# Reading an antibody interface, substitution by substitution

Our target is a carrier domain-containing protein from Gammaproteobacteria, possibly just one domain of it. The site spans helices and adjoining loops, including both ends of the chain, and mixes charged side chains with hydrophobic ones.

Here is the target: MVNREIVMDYILSCLQDLVKNGVEIKPDSDLVNDLGLESIKVMDLLMMLEDRFDISIPINILLDVKTPAQLMETLLPWLENN

And here is the starting antibody Fv: VH: QVQLVQSGAEVKKPGASVKVSCRASGYTFTDYRMHWVRQAPGQGLEWMGWSKPKDGETNYTQKFQGRVTLTTDTSINTAYMELSRLRPDDTAVYYCAREPRPYDETKTDAPWGQGTLVTVSS VL: QSVLTQPPSASGSPGQSVTISCTGTSNDTRLFIFFSWYQHHPGKAPKLMIYETSYRASGVPDRFSGSKSGNTASLTVSGLQAEDEADYYCNSHPSSGNQVFGGGTKLTVL

Predicted complex (target, then binder):
């Protein structure tokens, strides 16, 4: 059973590395508008998660993801199948 | 009860190769990457690399690139570490260690093999 | 030379607390996102104590705790017991797949 709290903590920890110092990161923060992530930083986030979770994620499933919470929900099927 | 059981101690001359086996049981072998770590006498732990049994992908630390080969045989749930062109400073205890998946409540174990002493001397 | 620096030794009396530090020596933050801590008693395999910086591994007592600030991870062992005497290694699980261990800290319980 996938532990959602750990998955969220992974995502938030990765974002701390990618986001400017002093910006607050919450599960409902908008990745672009609140956190200022450009597409290259989103690709970095994806690579960090794929390596950490040992999964392969098609970029197209992330097109509608706007928040860490949405990212977690989108990743759950891939983590459960792994 | 997850177990990783390694092959026995080896004594080698410089220039030879050694192949250490790590037999896994108690879990689905193809679901986890296998890491290899060594400890030379009086030294700390040194990560060597990992292999992925599902597809054979590997990742080696730069220090061992070109000398280490990590393989798996999924028919017998066994991982192997081969180190070539051995030198006396390769004398160490070599461990296999299964990568945990801590985001899955059923996969948080991080088992290690018992270690294999490889001695390289003239 | 390890890219993760630990003090070579630490000590405390039974019942006290000790904190072991683990500091990254590079500004490459990809190397220092996630930390693990291993306990190693001579003659045994290493044992994972803390993963993902602050989560205790299964069966690890809650007197072991982990944290980080910037490139420095900390392992705190409270309520020291004689069995806690061991070598402790930090390990960084970077996003790039290469892992690194600290040089190790010998913890002595006085």
């Amino acid at each position: 059973m996938v532990n959602r709290e750990i998955v969220m903590d992974y995502i938030l920890s990765c974002l701390q590395d990618l986001v400017k110092n002093g910006v607050e990161i919450k599960p409902d923060s908008d990745l672009v508008n609140d956190l200022g992530l450009e597409s290259i930083k989103v690709m970095d986030l994806l690579m960090m998660l794929e390596d950490r979770f040992d999964i392969s994620i098609p970029i197209n499933i992330l097109l509608d993801v706007k928040t860490p919470a949405q990212l977690m929900e989108t990743l759950l099927p891939w983590l459960e199948n792994n | 009860q997850v177990q990783l059981v390694q092959s026995g101690a080896e004594v080698k001359k410089p220039g030879a190769s050694v192949k250490v086996s790590c037999r896994a049981s108690g879990y689905t072998f193809t679901d986890y990457r296998m890491h290899w770590v060594r400890q030379a006498p009086g030294q700390g732990l040194e990560w060597m690399g990992w292999s992925k049994p599902k597809d054979g992908e590997t990742n080696y630390t730069q220090k061992f690139q070109g000398r280490v080969t990590l393989t798996t045989d999924t028919s017998i749930n066994t991982a192997y570490m081969e180190l070539s062109r051995l030198r006396p400073d390769d004398t160490a205890v070599y461990y296999c260690a299964r990568e945990p998946r801590p985001y899955d409540e059923t996969k948080t174990d991080a088992p290690w093999g018992q270690g294999t002493l490889v001695t390289v001397s003239s | 030379q390890s890219v993760l620096t630990q003090p070579p030794s630490a000590s405390g009396s039974p019942g006290q607390s000790v904190t072991i530090s683990c500091t990254g020596t590079s500004n490459d933050t990809r190397l220092f996102i996630f930390f693990s801590w291993y306990q190693h008693h001579p003659g045994k395999a290493p044992k994972l104590m803390i993963y993902e910086t602050s989560y205790r591994a299964s069966g690890v007592p809650d007197r072991f705790s982990g944290s980080k600030s910037g490139n420095t991870a900390s392992l705190t062992v409270s309520g020291l017991q004689a069995e806690d005497e061991a070598d402790y290694y930090c390990n960084s699980h970077p996003s790039s797949g290469n892992q690194v261990f600290g040089g190790g800290t010998k913890l002595t319980v006085l």

Antibody residues are labelled heavy or light and numbered sequentially along each chain. All the structures and binding effects we discuss come from prediction, not from laboratory measurement. We compare each variant with the baseline, the best design so far.

## 1. Light His93Gln

Relative to the baseline, light His93Gln is predicted to strongly disfavor complex formation. The histidine only grazes target Arg52, yet with glutamine no reliable pose emerges. So faint a contact doesn't explain the loss; perhaps the ring supports CDR-L3 itself.

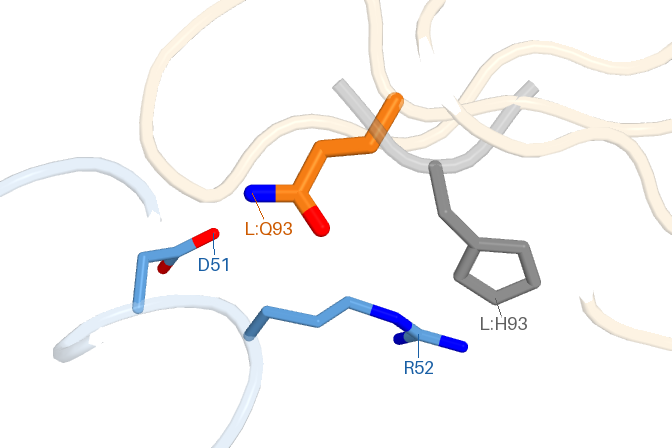
Light His93Gln, laid onto the baseline pose near target Asp51 and Arg52, with the old side chain gray, the new one orange and target residues blue. Dashes in these pictures mark polar contacts in a single prediction; the text goes by what most predictions agree on, which may be fewer bonds.

## 2. Heavy Lys52Tyr and Arg101Lys, light Glu52Arg

With heavy Lys52Tyr, heavy Arg101Lys and light Glu52Arg, predicted association is heavily disfavored, and the binder finds no convincing placement. Originally, both heavy residues form salt bridges with target Asp54, while light Glu52 pairs with target Arg52. Putting arginine opposite arginine could be costly, but we can't separate the substitutions.

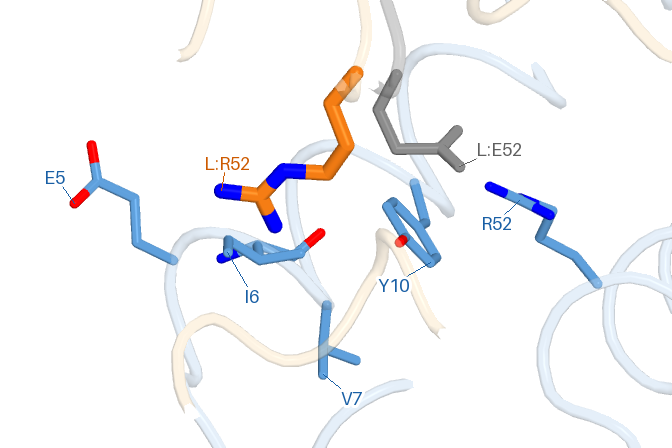
Light Glu52Arg, superimposed on the baseline pose beside target Ile6, Tyr10 and Arg52.

## 3. Heavy Arg33Asn, light Ile33His

The computed outcome for heavy Arg33Asn with light Ile33His is a wash. Heavy Arg33 gives up its salt bridge and backbone hydrogen bond to target Asp51. Meanwhile, light His33 keeps isoleucine's packing on target Asp17, hydrogen-bonds to it, and reaches Cys14 and Met48. The changes may cancel, and we keep neither.

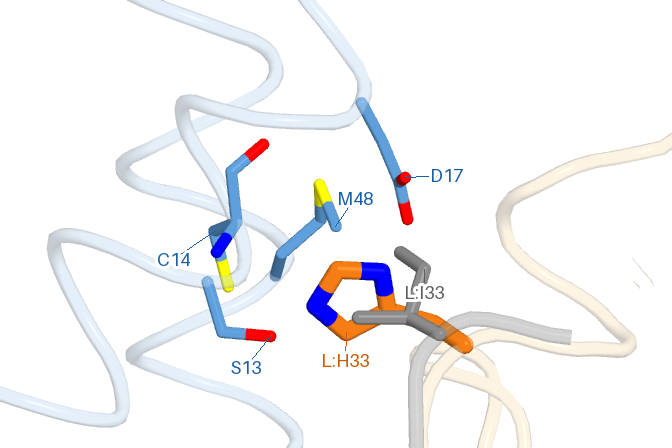
Light Ile33His among target Ser13, Cys14, Asp17 and Met48.

## 4. Heavy Tyr103Asp, light Phe34Met and Glu52Leu

Next, heavy Tyr103Asp, light Phe34Met and light Glu52Leu: together they seem to hurt predicted binding badly, leaving the pose unresolved. In the baseline, heavy Tyr103 packs against target Phe53 and Leu79, and light Phe34 against target Tyr10 and Ser13. Removing both rings along with the charge partner of target Arg52 plausibly strips away too much.

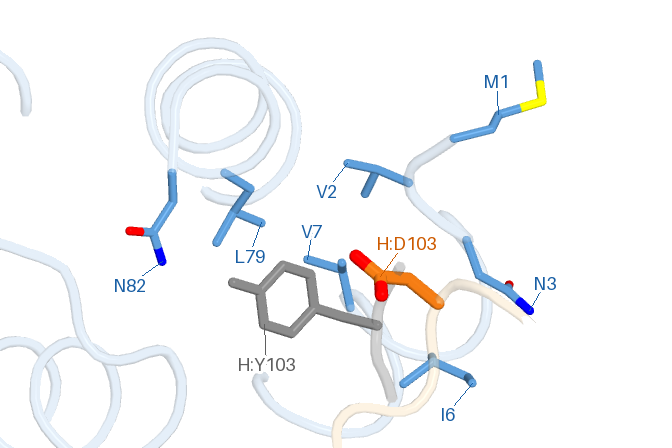
Heavy Tyr103Asp, overlaid on the baseline pose near target Asn3, Ile6, Leu79 and Asn82.

## 5. Light Pro94Lys and Ser95Trp

According to the model, light Pro94Lys with Ser95Trp likely has little effect on binding. The proline has no lasting target contact, and lysine merely brushes target Asp51. Tryptophan rests on target Met48, as serine already does, so the extra bulk finds no new partner. The baseline stands.

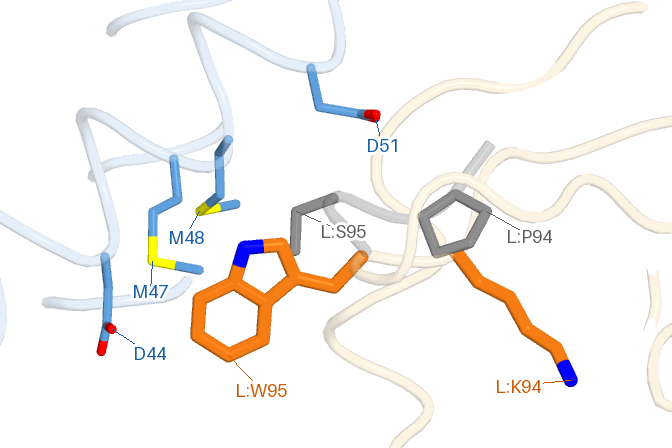
Light Ser95Trp and Pro94Lys beside target Asp44, Met47, Met48 and Asp51.

## 6. Heavy Glu105Asp, light Thr29Val

Heavy Glu105Asp with light Thr29Val leaves predicted affinity about where it was, so neither is adopted. Heavy 105 stops packing on target Asn3 but keeps its backbone hydrogen bond to Met1, which needs no particular side chain. Valine lacks threonine's hydroxyl and loses the hydrogen bond to target Asp17, apparently a dispensable one.

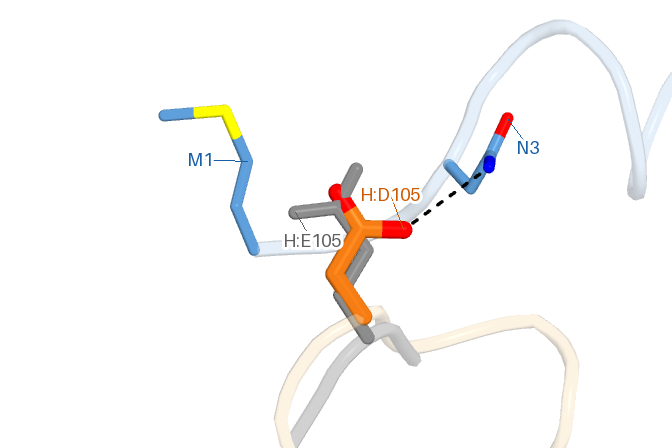
Heavy Glu105Asp next to target Met1 and Asn3.

## 7. Heavy Arg101Asn and Tyr103His, light Gly97Pro

Combining heavy Arg101Asn, heavy Tyr103His and light Gly97Pro seems to sharply disfavor the modelled complex, and no dependable pose appears. Both original CDR-H3 residues hydrogen-bond to target Asn82 and the Phe53 backbone, which shorter side chains may not reach. Proline could also distort CDR-L3, where glycine skims target Asp51.

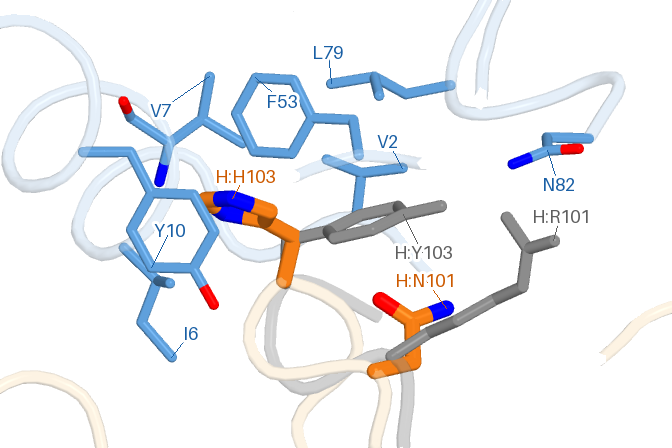
Heavy Tyr103His and Arg101Asn, laid onto the baseline pose near target Phe53, Leu79 and Asn82.

## 8. Heavy Tyr103Phe and Asp104Glu, light Arg30Tyr

For the binder carrying heavy Tyr103Phe, heavy Asp104Glu and light Arg30Tyr, computed association falls far below the baseline, with no trustworthy pose. Heavy Asp104 originally hydrogen-bonds to the target Met1 backbone, and light Arg30 lightly touches target Asp17. Phenylalanine preserves the ring at heavy 103, so the missing hydroxyl is a suspect, though the other substitutions could be responsible.

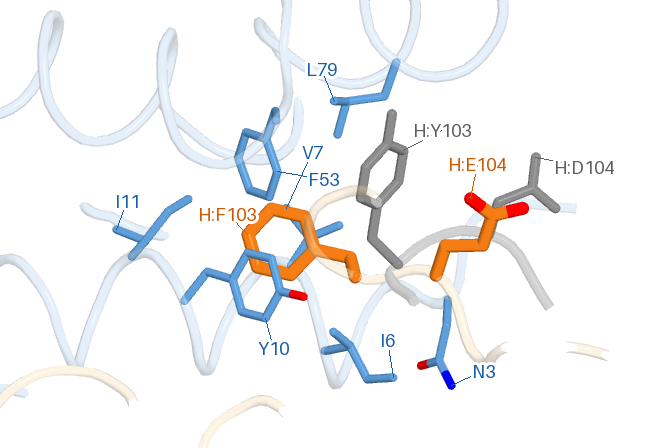
Heavy Tyr103Phe and Asp104Glu, superimposed on the baseline pose near target Asn3, Ile6, Val7 and Phe53.

## 9. Heavy Tyr32Phe, light Ser96Asn and Gly97Arg

The predicted outcome for heavy Tyr32Phe with light Ser96Asn and Gly97Arg is a gain, and all three enter the baseline. Contacts tell us little here. Heavy 32 has no steady hold on the target before or after, and both light positions still just graze target Asp51. Positive charge near that acid may help.

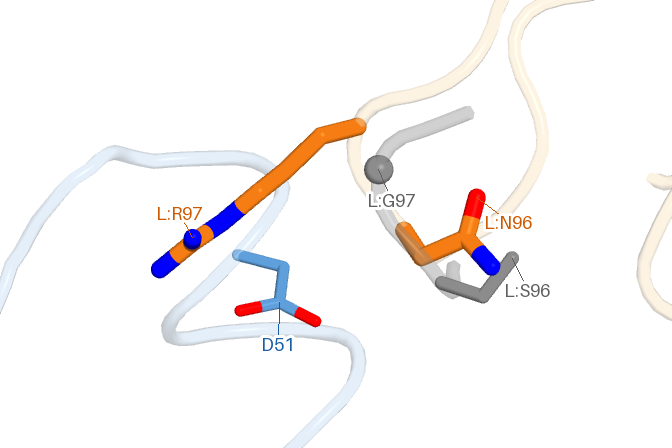
Light Ser96Asn and Gly97Arg near target Asp51.

## 10. Heavy Arg101Tyr, light Ser54Lys

Now heavy Arg101Tyr with light Ser54Lys: the pair seems to help predicted binding greatly, and we carry both forward. Heavy 101 trades a salt bridge with target Asp54 and hydrogen bonds to Asn82 for packing on Phe53 and a hydrogen bond to its backbone. Light 54, previously without a stable contact, gains a salt bridge with target Asp9.

Heavy Tyr103 also swaps target Leu79 and Asn82 for packing on Ile6 and Val7 and a hydrogen bond to Arg52. Ring packing and charge pairing both make chemical sense, but neither substitution can claim the credit alone.

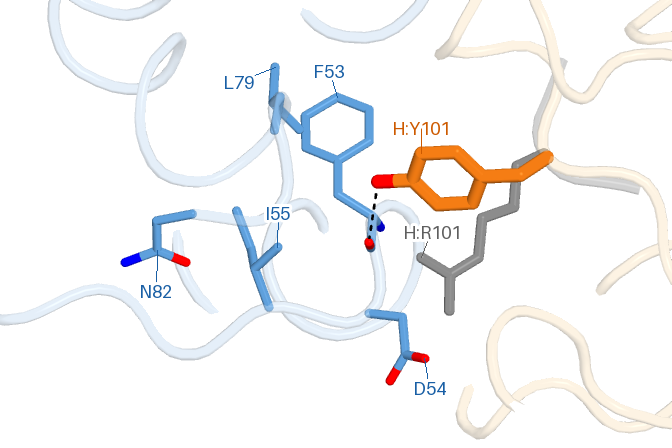
Heavy Arg101Tyr beside target Phe53, Asp54, Leu79 and Asn82.

## 11. Light Tyr55Phe

By the model's account, light Tyr55Phe likely diminishes binding severely. The ring still packs on target Glu5 and Ile6, but the hydrogen bond to Asp9 disappears. Some contacts shift elsewhere, with light Ile33 leaving target Tyr10 and Cys14. Since only a hydroxyl is removed, we can infer that it helps seat the light chain.

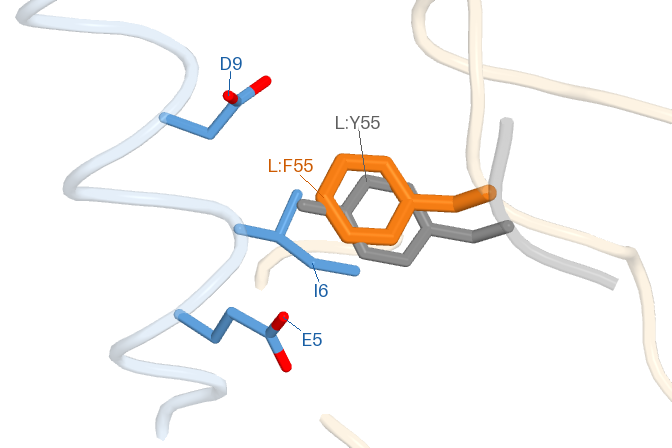
Light Tyr55Phe against target Glu5, Ile6 and Asp9.

## 12. Light Tyr55Leu, His93Trp and Asn96Leu

Light Tyr55Leu, His93Trp and Asn96Leu together decrease predicted affinity substantially, and the pose changes. Light 55 loses its grip, while light 93 and 96 abandon hydrogen bonds to target Arg52 and Asp51, respectively. Tryptophan lands on target Met43, and light Leu96 on a patch including Leu46, Met47 and Ile57. That greasy packing apparently cannot make up for the original interactions.

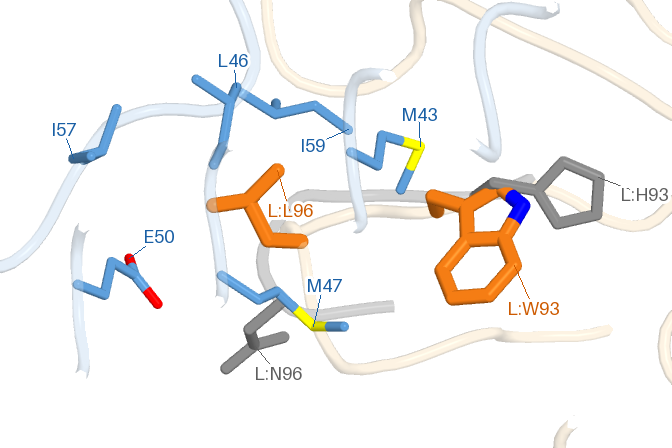
Light Asn96Leu and His93Trp near target Met43, Leu46, Met47 and Ile57, with the old binder laid onto the new pose.

## 13. Heavy Glu105Ile, light Glu52Trp and Arg97His

Against the baseline, heavy Glu105Ile with light Glu52Trp and Arg97His is predicted to disfavor the complex by a wide margin, and the pose becomes uncertain. Heavy Glu105 normally lies against target Met1 and Asn3, and light Arg97 now hydrogen-bonds to the target backbone at Asp51 and Arg52. Once again, light Glu52's salt bridge is sacrificed, though never in isolation.

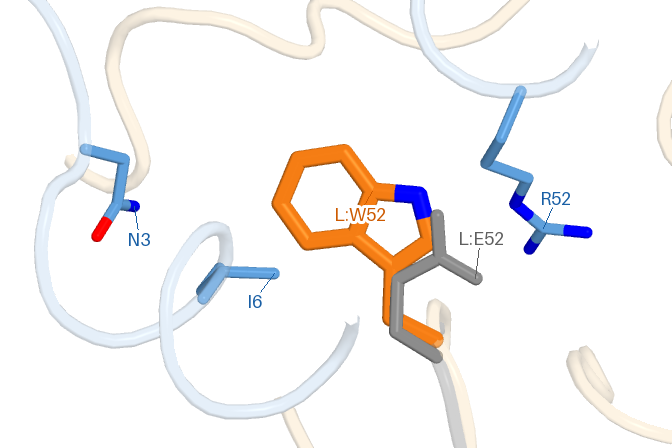
Light Glu52Trp, overlaid on the baseline pose near target Asn3, Ile6 and Arg52.

## 14. Light Tyr55Ile

With light Tyr55Ile, association is expected to be much less favorable, and the model cannot place the binder confidently. Isoleucine offers neither the flat ring that lies on target Glu5 and Ile6 nor a hydroxyl for Asp9. As with phenylalanine and leucine, hydrophobicity alone appears insufficient.

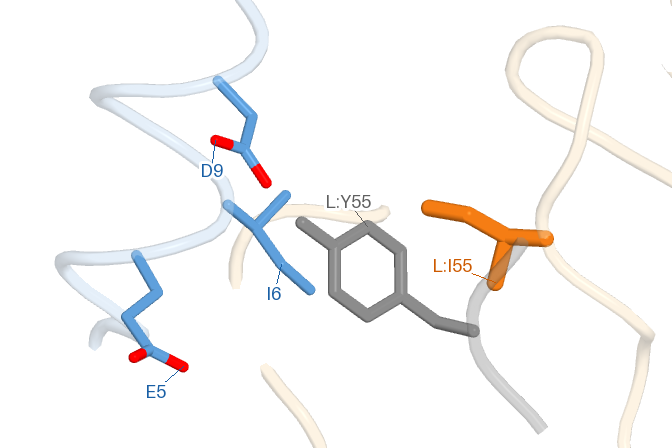
Light Tyr55Ile with target Glu5, Ile6 and Asp9.

## 15. Light Ser95Arg

The modelled outcome for light Ser95Arg is a gain, making this variant the baseline. Serine and arginine both make only glancing contact with target Asp51, and heavy Lys52 even loses its salt bridge to target Asp54. The contacts don't account for the improvement, although longer-range attraction to this acidic surface might.

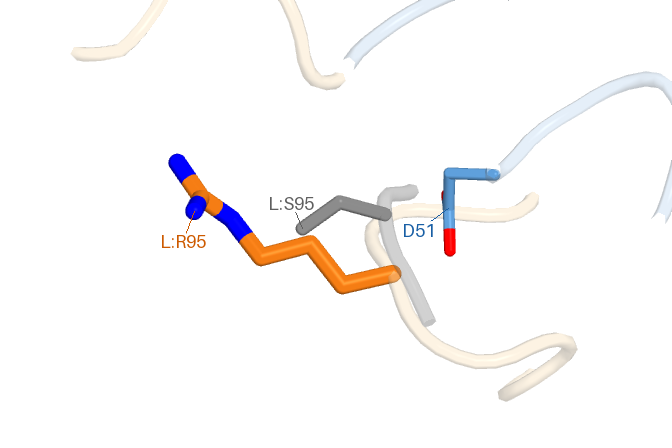
Light Ser95Arg near target Asp51.

## 16. Light Lys54Ile and Arg97Asn

Consider light Lys54Ile with Arg97Asn: these seem to hurt predicted binding considerably. Isoleucine forfeits the salt bridge to target Asp9. Asparagine barely reaches target Asp51, losing arginine's backbone hydrogen bonds and its packing on Asp54. Heavy Lys52 regains its salt bridge, apparently without compensating, and we can't say which lost positive charge matters more.

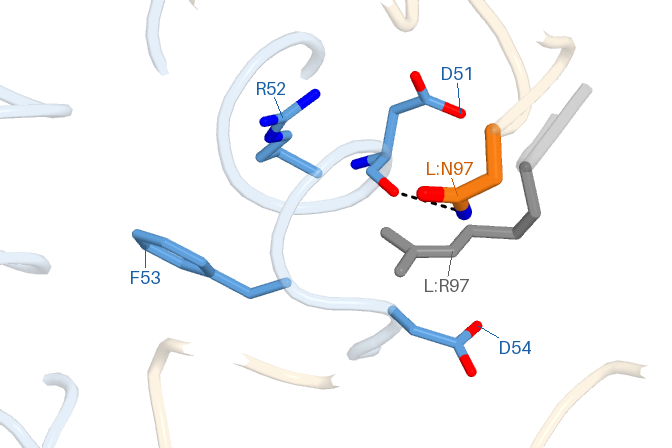
Light Arg97Asn beside target Asp51, Arg52, Phe53 and Asp54.

## What this target wants

Our best design is variant 15, with a confidently modelled interface and much better predicted binding than the start. It carries heavy Tyr32Phe and Arg101Tyr, plus light Ser54Lys, Ser95Arg, Ser96Asn and Gly97Arg.

Its sequence is: VH: QVQLVQSGAEVKKPGASVKVSCRASGYTFTDFRMHWVRQAPGQGLEWMGWSKPKDGETNYTQKFQGRVTLTTDTSINTAYMELSRLRPDDTAVYYCAREPYPYDETKTDAPWGQGTLVTVSS VL: QSVLTQPPSASGSPGQSVTISCTGTSNDTRLFIFFSWYQHHPGKAPKLMIYETKYRASGVPDRFSGSKSGNTASLTVSGLQAEDEADYYCNSHPRNRNQVFGGGTKLTVL

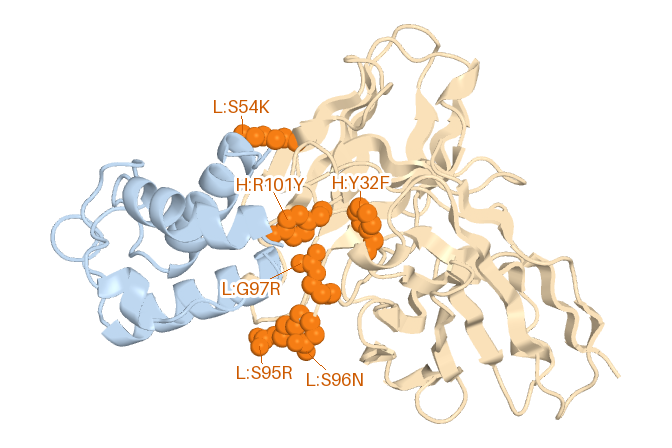
The final complex, with the target pale blue, the binder pale orange and side chains that differ from the start as orange spheres.

The predictions favor tyrosine at light 55, packing on target Glu5 and Ile6 while hydrogen-bonding to Asp9. They also favor histidine at light 93, against target Arg52, and arginine at light 95, near Asp51. Single substitutions support each of these.

With evidence only from combinations, they favor tyrosines at heavy 101 and 103, covering target Phe53, Ile6 and Val7, and phenylalanine at light 34, on target Tyr10. They prefer matched charges too: light Lys54 opposite target Asp9, light Arg97 by target Asp51 and Asp54, and light Glu52 opposite target Arg52.

What the predictions suggest avoiding is removing those tyrosine hydroxyls, breaking the light chain's charge pairs, or replacing its polar contacts with hydrophobic bulk.